The target was an HPr domain-containing protein from Anaerostipes, possibly a single domain of it, and the binder was an antibody Fv. The structures and binding effects described here were all computed, and none was measured.

Target sequence: MCEVQLMLNSIKKVNDFINIIKEYDGDFYIISGSYLLDAASVMDLFSLNLNEPILLAFQIPEQRYEILERLEPFLFSPS

Starting Fv, numbered sequentially along each chain: VH: EVQLVQSGAEVKKPGSSVKVSCKASGGFFPDYDISWVRQAPGQGLEWMGVIDPEDGETNYAQKFQGRVTITADESTSTAYMELSSLRSEDTAVYYCARLDKETYTLDYWGQGTLVTVSS VL: NFMLTQPHSVSESPGKTVTISCTRSSGNIIVGGIQWYQQRPGSAPTTVIYENSKRPSGVPDRFSGSIDSSSNSASLTISGLKTEDEADYYCQSVRGKTKALVFGGGTKLTVL

Here is the predicted structure of the unmutated complex.
Amino acid sequence: MCEVQLMLNSIKKVNDFINIIKEYDGDFYIISGSYLLDAASVMDLFSLNLNEPILLAFQIPEQRYEILERLEPFLFSPS
Amino acid sequence: EVQLVQSGAEVKKPGSSVKVSCKASGGFFPDYDISWVRQAPGQGLEWMGVIDPEDGETNYAQKFQGRVTITADESTSTAYMELSSLRSEDTAVYYCARLDKETYTLDYWGQGTLVTVSS
Amino acid sequence: NFMLTQPHSVSESPGKTVTISCTRSSGNIIVGGIQWYQQRPGSAPTTVIYENSKRPSGVPDRFSGSIDSSSNSASLTISGLKTEDEADYYCQSVRGKTKALVFGGGTKLTVL
């Protein structure tokens, strides 16, 4: 399971993110406390406070680093 | 268990070509990619390229594009790396290594093949 | 394209701890994964860390790997240094779309 923190703090980022992950054959989840949300669901994403980092989880082993490269614009990097 | 056995050392003249073989045993050859890495004397590791033996798809480092050809023969479980237009700076130990497709780790390495380019 | 920068050499006494850094020049280090290889003179490299922090079977737990996103770097840490740890160490990452591997320049570890 690959886990990465994202910042999806605009409608454009949400739409761009969803379009990327829909290209892949696998399940993408947002982990929020004890809840596991569908990362490809606009409704699920907008139920979150998107001004805070969210935790993406997915398991697509042979394409993991390809996917991570495409998600780079959304990565949350605390400094 | 998994072994990669490479062909023997070669001495070549500038301008010629060399073809190094890498025979895999102890695993299913088409399930793994084979990467080629070289190391000049006293220098670091330098990635040259990779082949997926299942479909023959290759990717080469830009430095070697146009001079390197990597091939695989599933029937003999053998990968090949051919480097053309050899120069003295191509003197190096050439390694084949098995690439784990999920982790991108080179988990098994051949013993290395010394290629010496001298006039 | 990116480079991985390592110190040319590090040294430390037996029993102590050393850290070898690996800094990615552009793009986020977490998108490519980090492997670490040990190479003793005259031998092919062997894996000591893969997927940033995992140890292959047979690698002692005194070898550990980590990522620091704020400095865009990876680290190999070797605690309880032994003289047999004296070797060259390379970090490696990948460009996931092309399977192109990128090696750091290598670090010579001397155990004094």
């Amino acid at each position: 399971m690959c886990e990465v923190q994202l910042m999806l703090n605009s409608i454009k980022k949400v739409n761009d993110f969803i379009n990327i992950i829909k290209e892949y054959d696998g399940d993408f989840y947002i982990i929020s406390g004890s809840y596991l949300l569908d990362a490809a669901s606009v409704m699920d994403l907008f139920s979150l406070n998107l001004n805070e980092p969210i935790l993406l989880a997915f398991q697509i082993p042979e394409q993991r680093y390809e996917i991570l490269e495409r998600l780079e614009p959304f990565l949350f990097s605390p400094s | 268990e998994v072994q990669l056995v490479q062909s023997g050392a070669e001495v070549k003249k500038p301008g010629s070509s060399v073809k190094v073989s890498c025979k895999a045993s102890g695993g299913f050859f088409p399930d793994y990619d084979i990467s080629w890495v070289r190391q000049a004397p006293g220098q670091g590791l330098e990635w040259m390229g990779v082949i997926d033996p299942e479909d023959g798809e290759t990717n080469y480092a830009q430095k070697f594009q146009g001079r390197v050809t990597i091939t695989a023969d599933e029937s003999t479980s053998t990968a090949y790396m051919e480097l053309s237009s050899l120069r003295s700076e191509d003197t190096a130990v050439y390694y084949c290594a098995r690439l784990d497709k999920e982790t991108y780790t080179l988990d098994y390495w051949g013993q290395g093949t010394l290629v010496t380019v001298s006039s | 394209n990116f480079m991985l920068t390592q110190p040319h050499s590090v040294s430390e006494s037996p029993g102590k701890t050393v850290t070898i850094s690996c800094t990615r020049s552009s793009g986020n280090i977490i998108v490519g994964g980090i492997q670490w290889y040990q190479q003793r003179p005259g031998s092919a490299p062997t894996t000591v860390i893969y997927e940033n922090s995992k140890r292959p079977s047979g690698v002692p737990d005194r070898f550990s790997g980590s990522i620091d996103s704020s400095s865009n770097s990876a680290s190999l840490t070797i605690s309880g240094l032994k003289t047999e740890d004296e070797a060259d160490y390379y970090c490696q990452s990948v460009r996931g779309k092309t399977k192109a591997l990128v090696f750091g320049g290598g670090t010579k570890l001397t155990v004094l």

The site was a largely helical, acidic stretch of the target from Pro61 to Ser77. Heavy-chain CDR-H3 met Pro61, Glu62, Arg64 and Tyr65, while light-chain CDR-L1 covered Leu68, Glu69, Glu72 and Leu75. CDR-L3 reached target Tyr65 and Glu69, and light-chain Glu51 formed a salt bridge with target Arg64. Each step modified the template, meaning the best design up to that point.

## Step 1: Light-chain G33I

Light-chain G33I ranked far below the template. Gly33, in CDR-L1, had only grazed target Tyr65, and the variant could not be placed reliably on the target. The bulky, branched isoleucine may have crowded the tyrosine or distorted the loop.

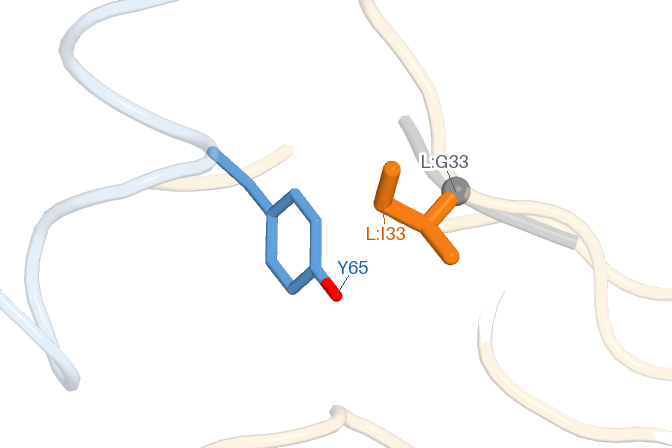
Light-chain G33I beside target Tyr65, with the old side chain gray, the new one orange and target residues blue. Dashes in these pictures mark polar contacts in a single prediction; the text goes by what most predictions agree on, which may be fewer bonds.

## Step 2: Light-chain N28H

Light-chain N28H scored about level with the template and was not kept. Histidine reproduced the asparagine's backbone hydrogen bond to target Glu72 and its packing against Glu72 and Leu75, suggesting that neither required the amide. Elsewhere, heavy-chain Tyr104 lost its hydrogen bond to the target Glu62 backbone.

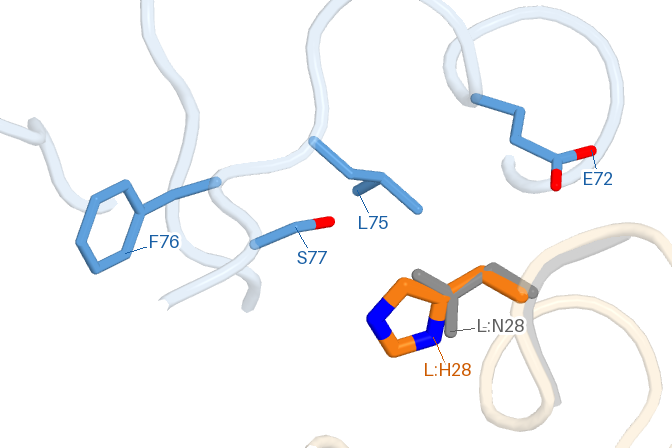
Light-chain N28H with target Glu72, Leu75, Phe76 and Ser77.

## Step 3: Light-chain V31H

With light-chain V31H, predicted binding was much weaker. Val31 had nestled against target Leu68, Glu69 and Glu72, whereas histidine yielded no dependable complex. A larger polar ring probably fitted poorly against the leucine and the glutamates' aliphatic stems.

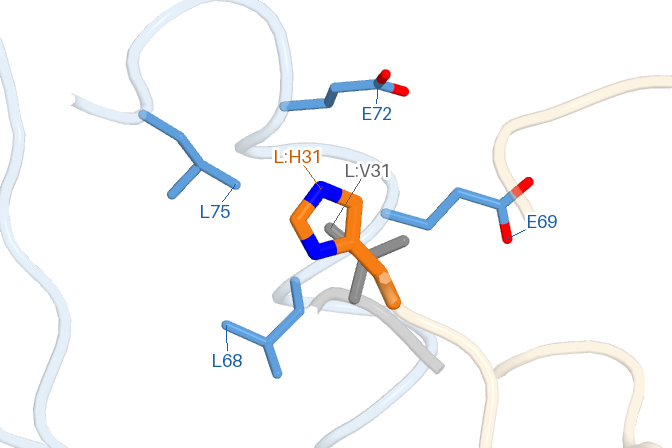
Light-chain V31H with target Leu68, Glu69, Glu72 and Leu75.

## Step 4: Light-chain G32W

The light-chain replacement G32W ranked far lower. Gly32 had made marginal contact with target Tyr65, and with tryptophan the binding orientation became uncertain. This part of CDR-L1 may need glycine's small size or backbone freedom.

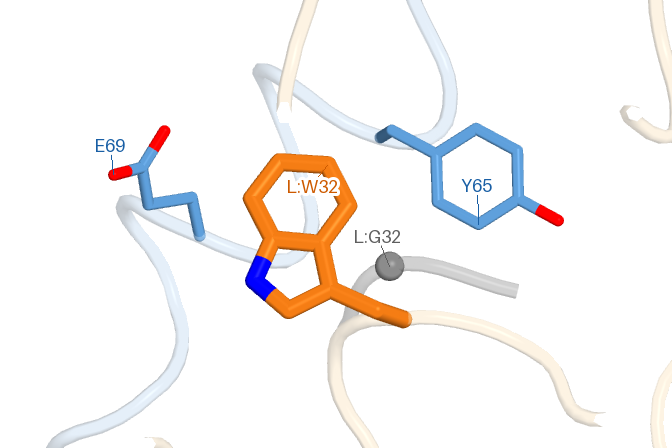
Light-chain G32W near target Tyr65 and Glu69.

## Step 5: Light-chain V94A/R95D/K97R

Light-chain V94A/R95D/K97R, in CDR-L3, scored far below the template and gave no reliable complex. Val94 had rested against target Tyr65, Arg95 had skimmed target Glu69, and Lys97 had brushed target Glu66 and Glu69. Lost packing or an aspartate near these acids could have been responsible, but the effects were not separated.

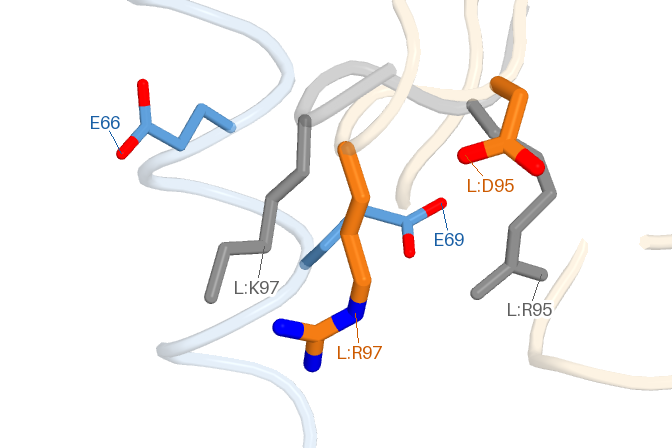
Light-chain R95D and K97R near target Glu66 and Glu69.

## Step 6: Light-chain V31K

Light-chain V31K was expected to reduce affinity sharply. Although valine's neighbours included target Glu69 and Glu72, a positive charge here produced no credible binding geometry. Together with the histidine result, this suggested that compact nonpolar packing beside target Leu68 mattered more than charge pairing.

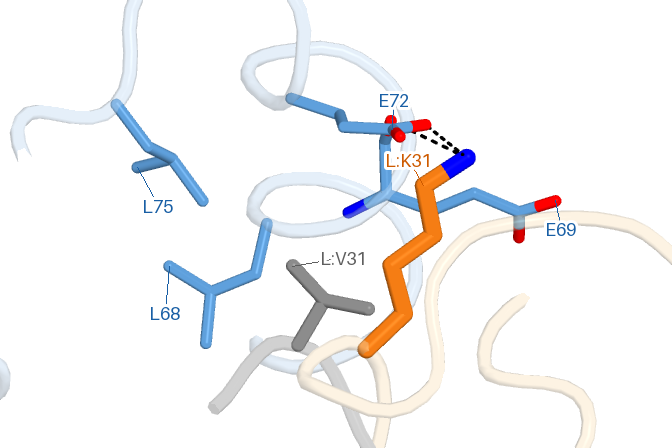
Light-chain V31K with target Leu68, Glu69, Glu72 and Leu75.

## Step 7: Light-chain G33A

Light-chain G33A left predicted binding essentially unchanged and was not adopted. The added methyl group turned a glancing contact with target Tyr65 into packing, and light-chain Glu51 gained a hydrogen bond to that tyrosine. Heavy-chain Glu102 lost its backbone hydrogen bond to target Arg64, perhaps offsetting these gains.

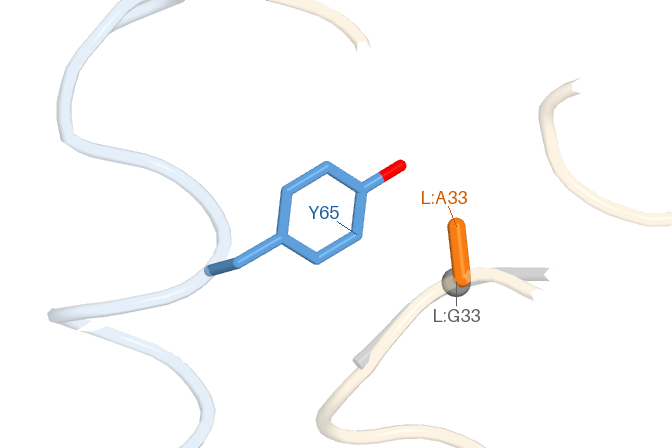
Light-chain G33A beside target Tyr65.

## Step 8: Light-chain G96A

Light-chain G96A ranked alongside the template, which was retained. Alanine preserved the backbone hydrogen bond to target Glu69 and added packing against Tyr65, to which light-chain Glu51 now hydrogen-bonded. In the heavy chain, Glu102 replaced Lys101 against target Glu62, and hydrogen bonds to target Arg64 and Glu62 disappeared. Gains and losses apparently balanced.

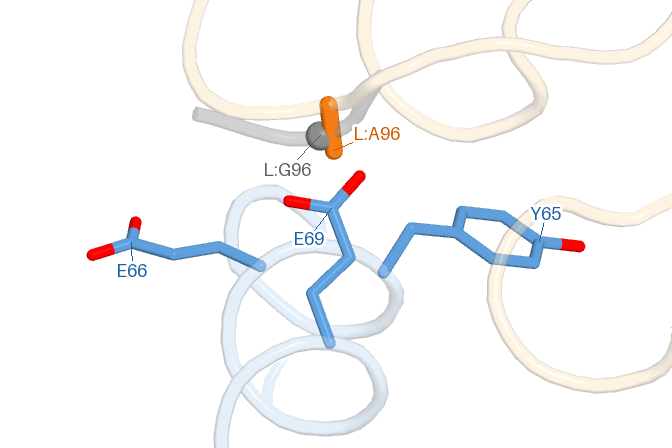
Light-chain G96A with target Tyr65, Glu66 and Glu69.

## Step 9: Replacements in CDR-H3 and CDR-L1

With heavy-chain T103Y and light-chain V31W/G33E, the modelled interface deteriorated severely, leaving no trustworthy arrangement. Heavy-chain Thr103 and light-chain Gly33 had lain at the edge of target Tyr65, and light-chain Val31 against target Leu68, Glu69 and Glu72. All three replacements added bulk, so crowding was plausible, though none could be singled out.

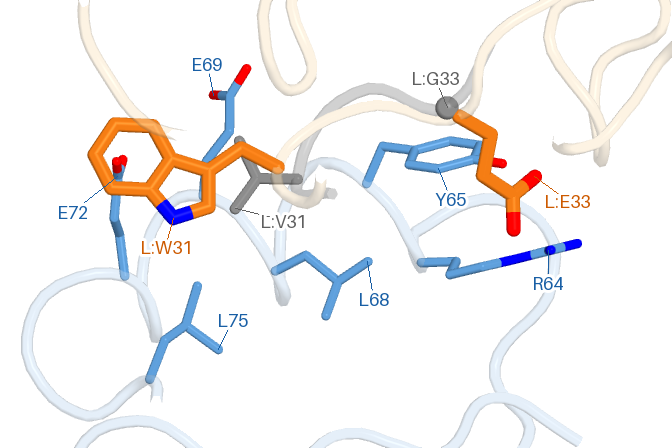
Light-chain V31W/G33E laid onto the template's pose, with target Arg64, Tyr65, Leu68, Glu69, Glu72 and Leu75.

## Step 10: Light-chain K97R

Light-chain K97R ranked higher and became the template. Where lysine had scarcely reached target Glu66 and Glu69, arginine made a backbone hydrogen bond to Glu69 and lay against Glu69 and Arg70. These contacts seemingly outweighed the nearby like charge of target Arg70. The result also suggested that the loss in step 5 involved the other replacements.

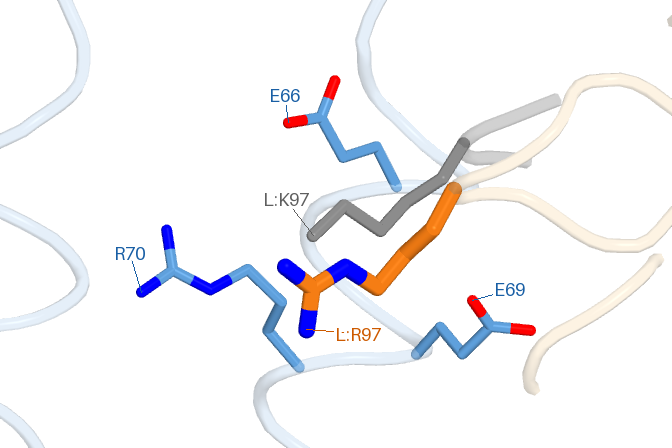
Light-chain K97R with target Glu66, Glu69 and Arg70.

## Step 11: Light-chain G33P

Light-chain G33P strengthened predicted binding and was carried forward. Proline settled against target Tyr65, which glycine had hardly met. Light-chain Glu51 gained a hydrogen bond to that tyrosine, while light-chain Val94 lost its packing there. Alanine had made similar contacts on the earlier template without benefit, so proline may also have stiffened the loop in a suitable shape without isoleucine's bulk.

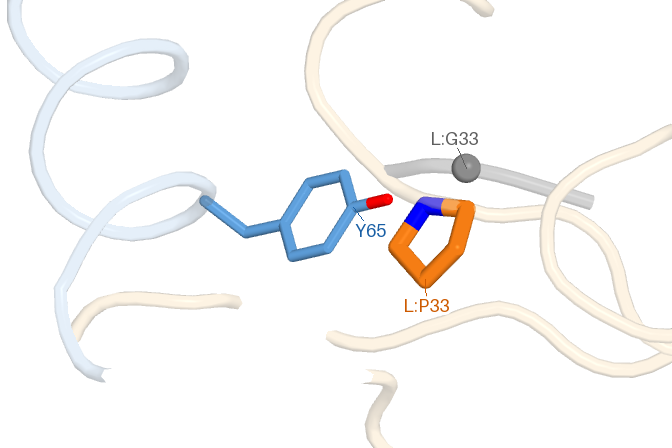
Light-chain G33P beside target Tyr65.

## Step 12: Replacements in CDR-H3, CDR-L2 and CDR-L3

Heavy-chain L99E with light-chain N52F/G96A scored above the template and replaced it. Light-chain Phe52 leaned on target Tyr65, whereas asparagine had made no steady contact. Light-chain Ala96 kept the backbone hydrogen bond to target Glu69 and added packing against Tyr65 and Glu66. Heavy-chain position 99 had no persistent target contact before or after.

Light-chain Glu51 also gained packing against target Tyr65, while heavy-chain Tyr104 lost its hydrogen bond to the target Glu62 backbone and light-chain Arg95 lost a salt bridge with target Glu69. Fuller enclosure of the target tyrosine may explain the gain, but no single replacement could be credited, and G96A alone had earlier been neutral.

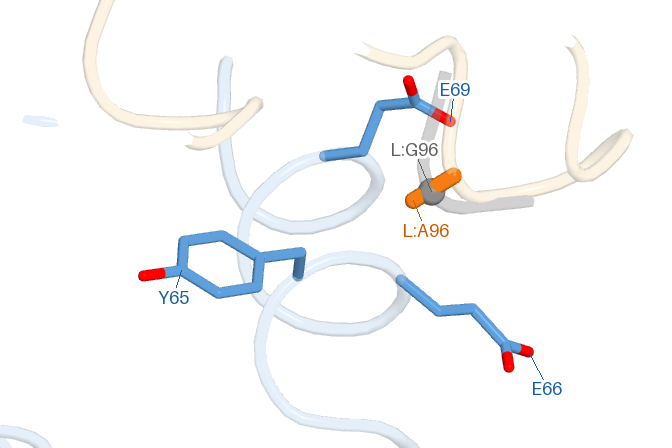
Light-chain G96A with target Tyr65, Glu66 and Glu69.

## Step 13: Light-chain G27R

Light-chain G27R ranked lower and was dropped. Glycine had only skirted target Glu72, whereas arginine packed against it and formed a salt bridge. Light-chain Arg95 also regained its bridge with target Glu69. These apparently favourable contacts did not explain the decline.

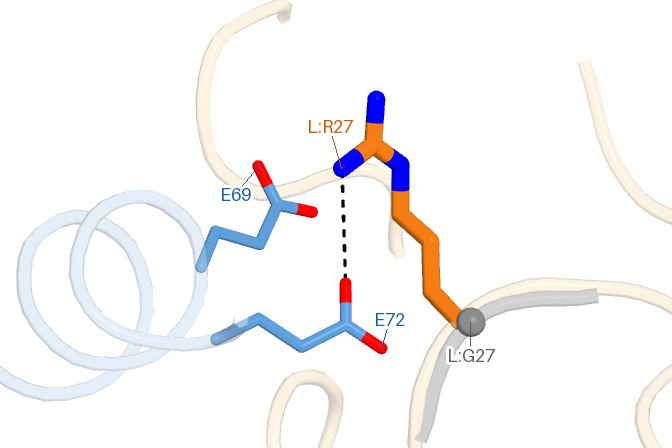
Light-chain G27R near target Glu69 and Glu72.

## Step 14: Heavy-chain P30T

Heavy-chain P30T made no appreciable difference to the ranking and was not kept. Neither proline nor threonine steadily engaged the target from this CDR-H1 position, consistent with the neutral result.

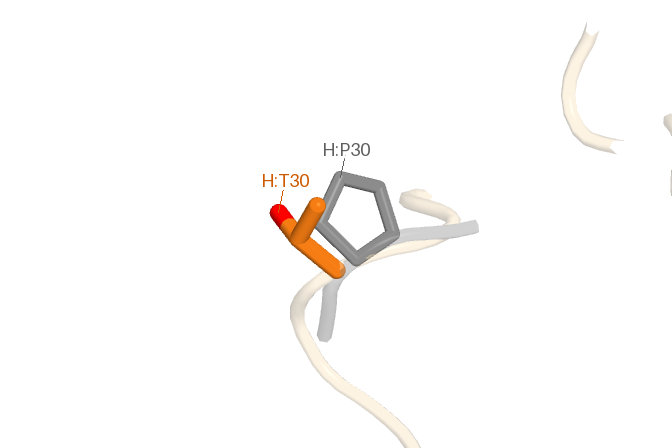
Heavy-chain P30T, with no target residue close enough to be drawn.

## Step 15: Light-chain G32E/E51S/F52L

For light-chain G32E/E51S/F52L, predicted binding was far weaker, and the complex could not be modelled with confidence. Glu51 had paired with target Arg64 and hydrogen-bonded to target Tyr65, whose ring both Glu51 and Phe52 flanked. The variant removed that charge and the aromatic partner, and put glutamate where Gly32 had grazed the ring. Any of these could have contributed.

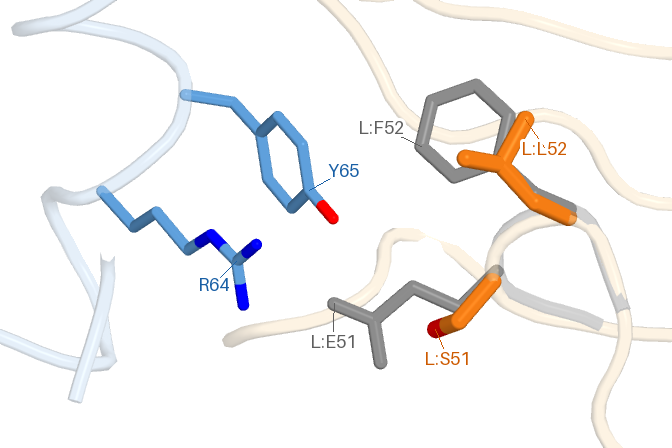
Light-chain E51S/F52L laid onto the template's pose, with target Arg64 and Tyr65.

## Step 16: Light-chain A96F

Light-chain A96F scored far below the template. Alanine had fitted against target Tyr65 and Glu66 while making a backbone hydrogen bond to Glu69, but phenylalanine left the Fv without a convincing placement. Since glycine and alanine were both accommodated, the space was probably too tight for a ring.

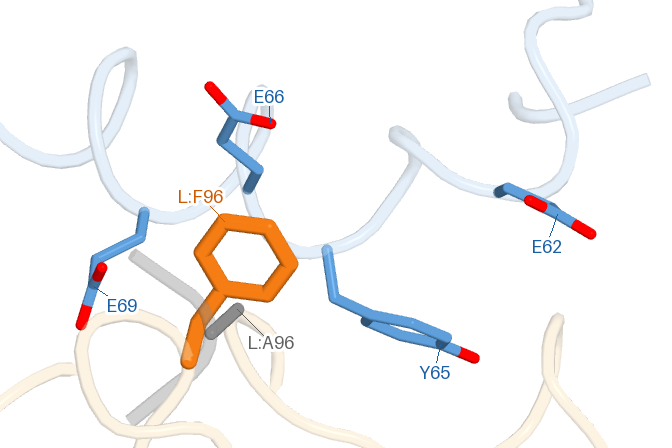
Light-chain A96F with target Glu62, Tyr65, Glu66 and Glu69.

## Step 17: Replacements in CDR-H3 and CDR-L2

Heavy-chain K101H/E102R with light-chain E51R was expected to reduce affinity greatly, and no well-defined complex emerged. Heavy-chain Lys101 had contacted target Glu62, and heavy-chain Glu102 both Pro61 and Glu62. Reversing the charge of light-chain Glu51 probably turned its attraction to target Arg64 into repulsion, although this replacement was not tested alone.

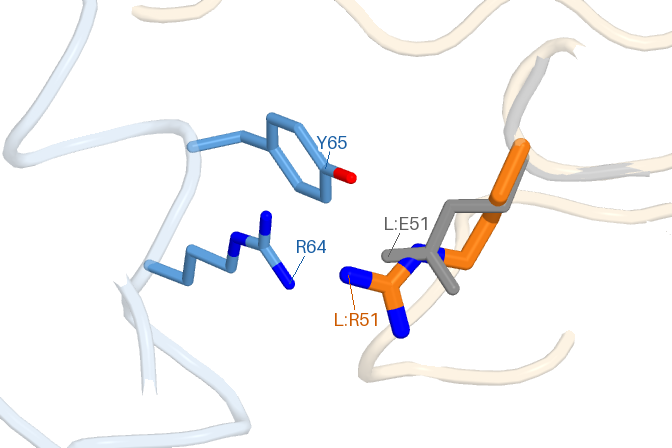
Light-chain E51R laid onto the template's pose, with target Arg64 and Tyr65.

## Step 18: Replacements in CDR-H3 and CDR-L1

Heavy-chain Y104W with light-chain G27K/N28D ranked far lower. Heavy-chain Trp104 still lay against target Tyr65, and light-chain Lys27, like glycine, hardly reached target Glu72. Light-chain Asp28 kept the backbone hydrogen bond to target Glu72 and the contact with Leu75, and gained a hydrogen bond to Ser77, but lost packing against Glu72.

Packing also lapsed between heavy-chain Lys101 and target Glu62, and between light-chain Ala96 and target Glu66. These losses, or the new acid near target Glu72, may have contributed, but the cause was not isolated.

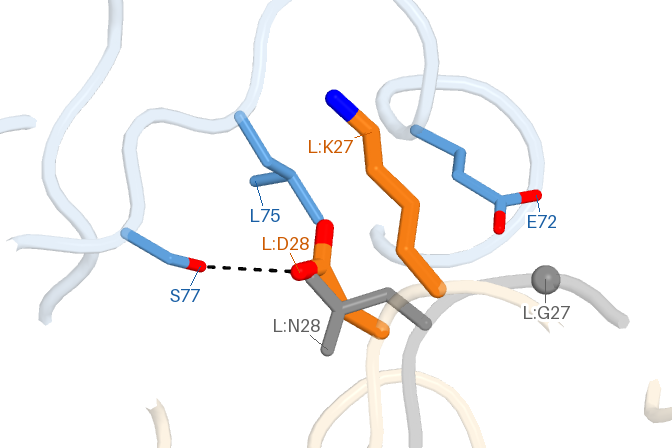
Light-chain G27K/N28D with target Glu72, Leu75 and Ser77.

## The final design and the target's preferences

The best design came from step 12 and ranked far above the starting Fv, with a confidently predicted interface. It carried heavy-chain L99E and light-chain G33P/N52F/G96A/K97R.

Final Fv: VH: EVQLVQSGAEVKKPGSSVKVSCKASGGFFPDYDISWVRQAPGQGLEWMGVIDPEDGETNYAQKFQGRVTITADESTSTAYMELSSLRSEDTAVYYCAREDKETYTLDYWGQGTLVTVSS VL: NFMLTQPHSVSESPGKTVTISCTRSSGNIIVGPIQWYQQRPGSAPTTVIYEFSKRPSGVPDRFSGSIDSSSNSASLTISGLKTEDEADYYCQSVRARTKALVFGGGTKLTVL

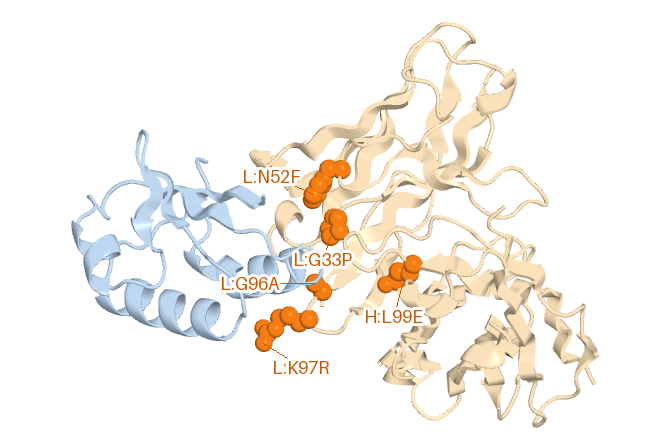
The final complex, with the target pale blue, the binder pale orange and side chains that differ from the start as orange spheres.

The predictions favoured surrounding target Tyr65 with compact residues at light-chain Pro33 and Ala96 and aromatic rings at light-chain Phe52 and heavy-chain Tyr104. An acid at light-chain Glu51 served both target Arg64 and Tyr65, although the individual contributions of this acid and the two rings were not isolated. Heavy-chain Lys101 and Glu102 covered target Pro61 and Glu62 at one end of the site.

Further along, the predictions favoured a small hydrophobic residue at light-chain Val31 against target Leu68, and arginine over lysine at light-chain position 97 against target Glu69 and Arg70. Light-chain Ile30 and Asn28 covered target Leu75, with histidine an equivalent substitute for the asparagine.

The predictions disfavoured histidine or lysine at light-chain position 31, bulky side chains at light-chain positions 32, 33 and 96, and combinations that removed light-chain Glu51. Despite the site's acidity, adding positive charge was not enough, even when it produced a salt bridge. Stronger predicted binding came instead with close-fitting side chains along the helix.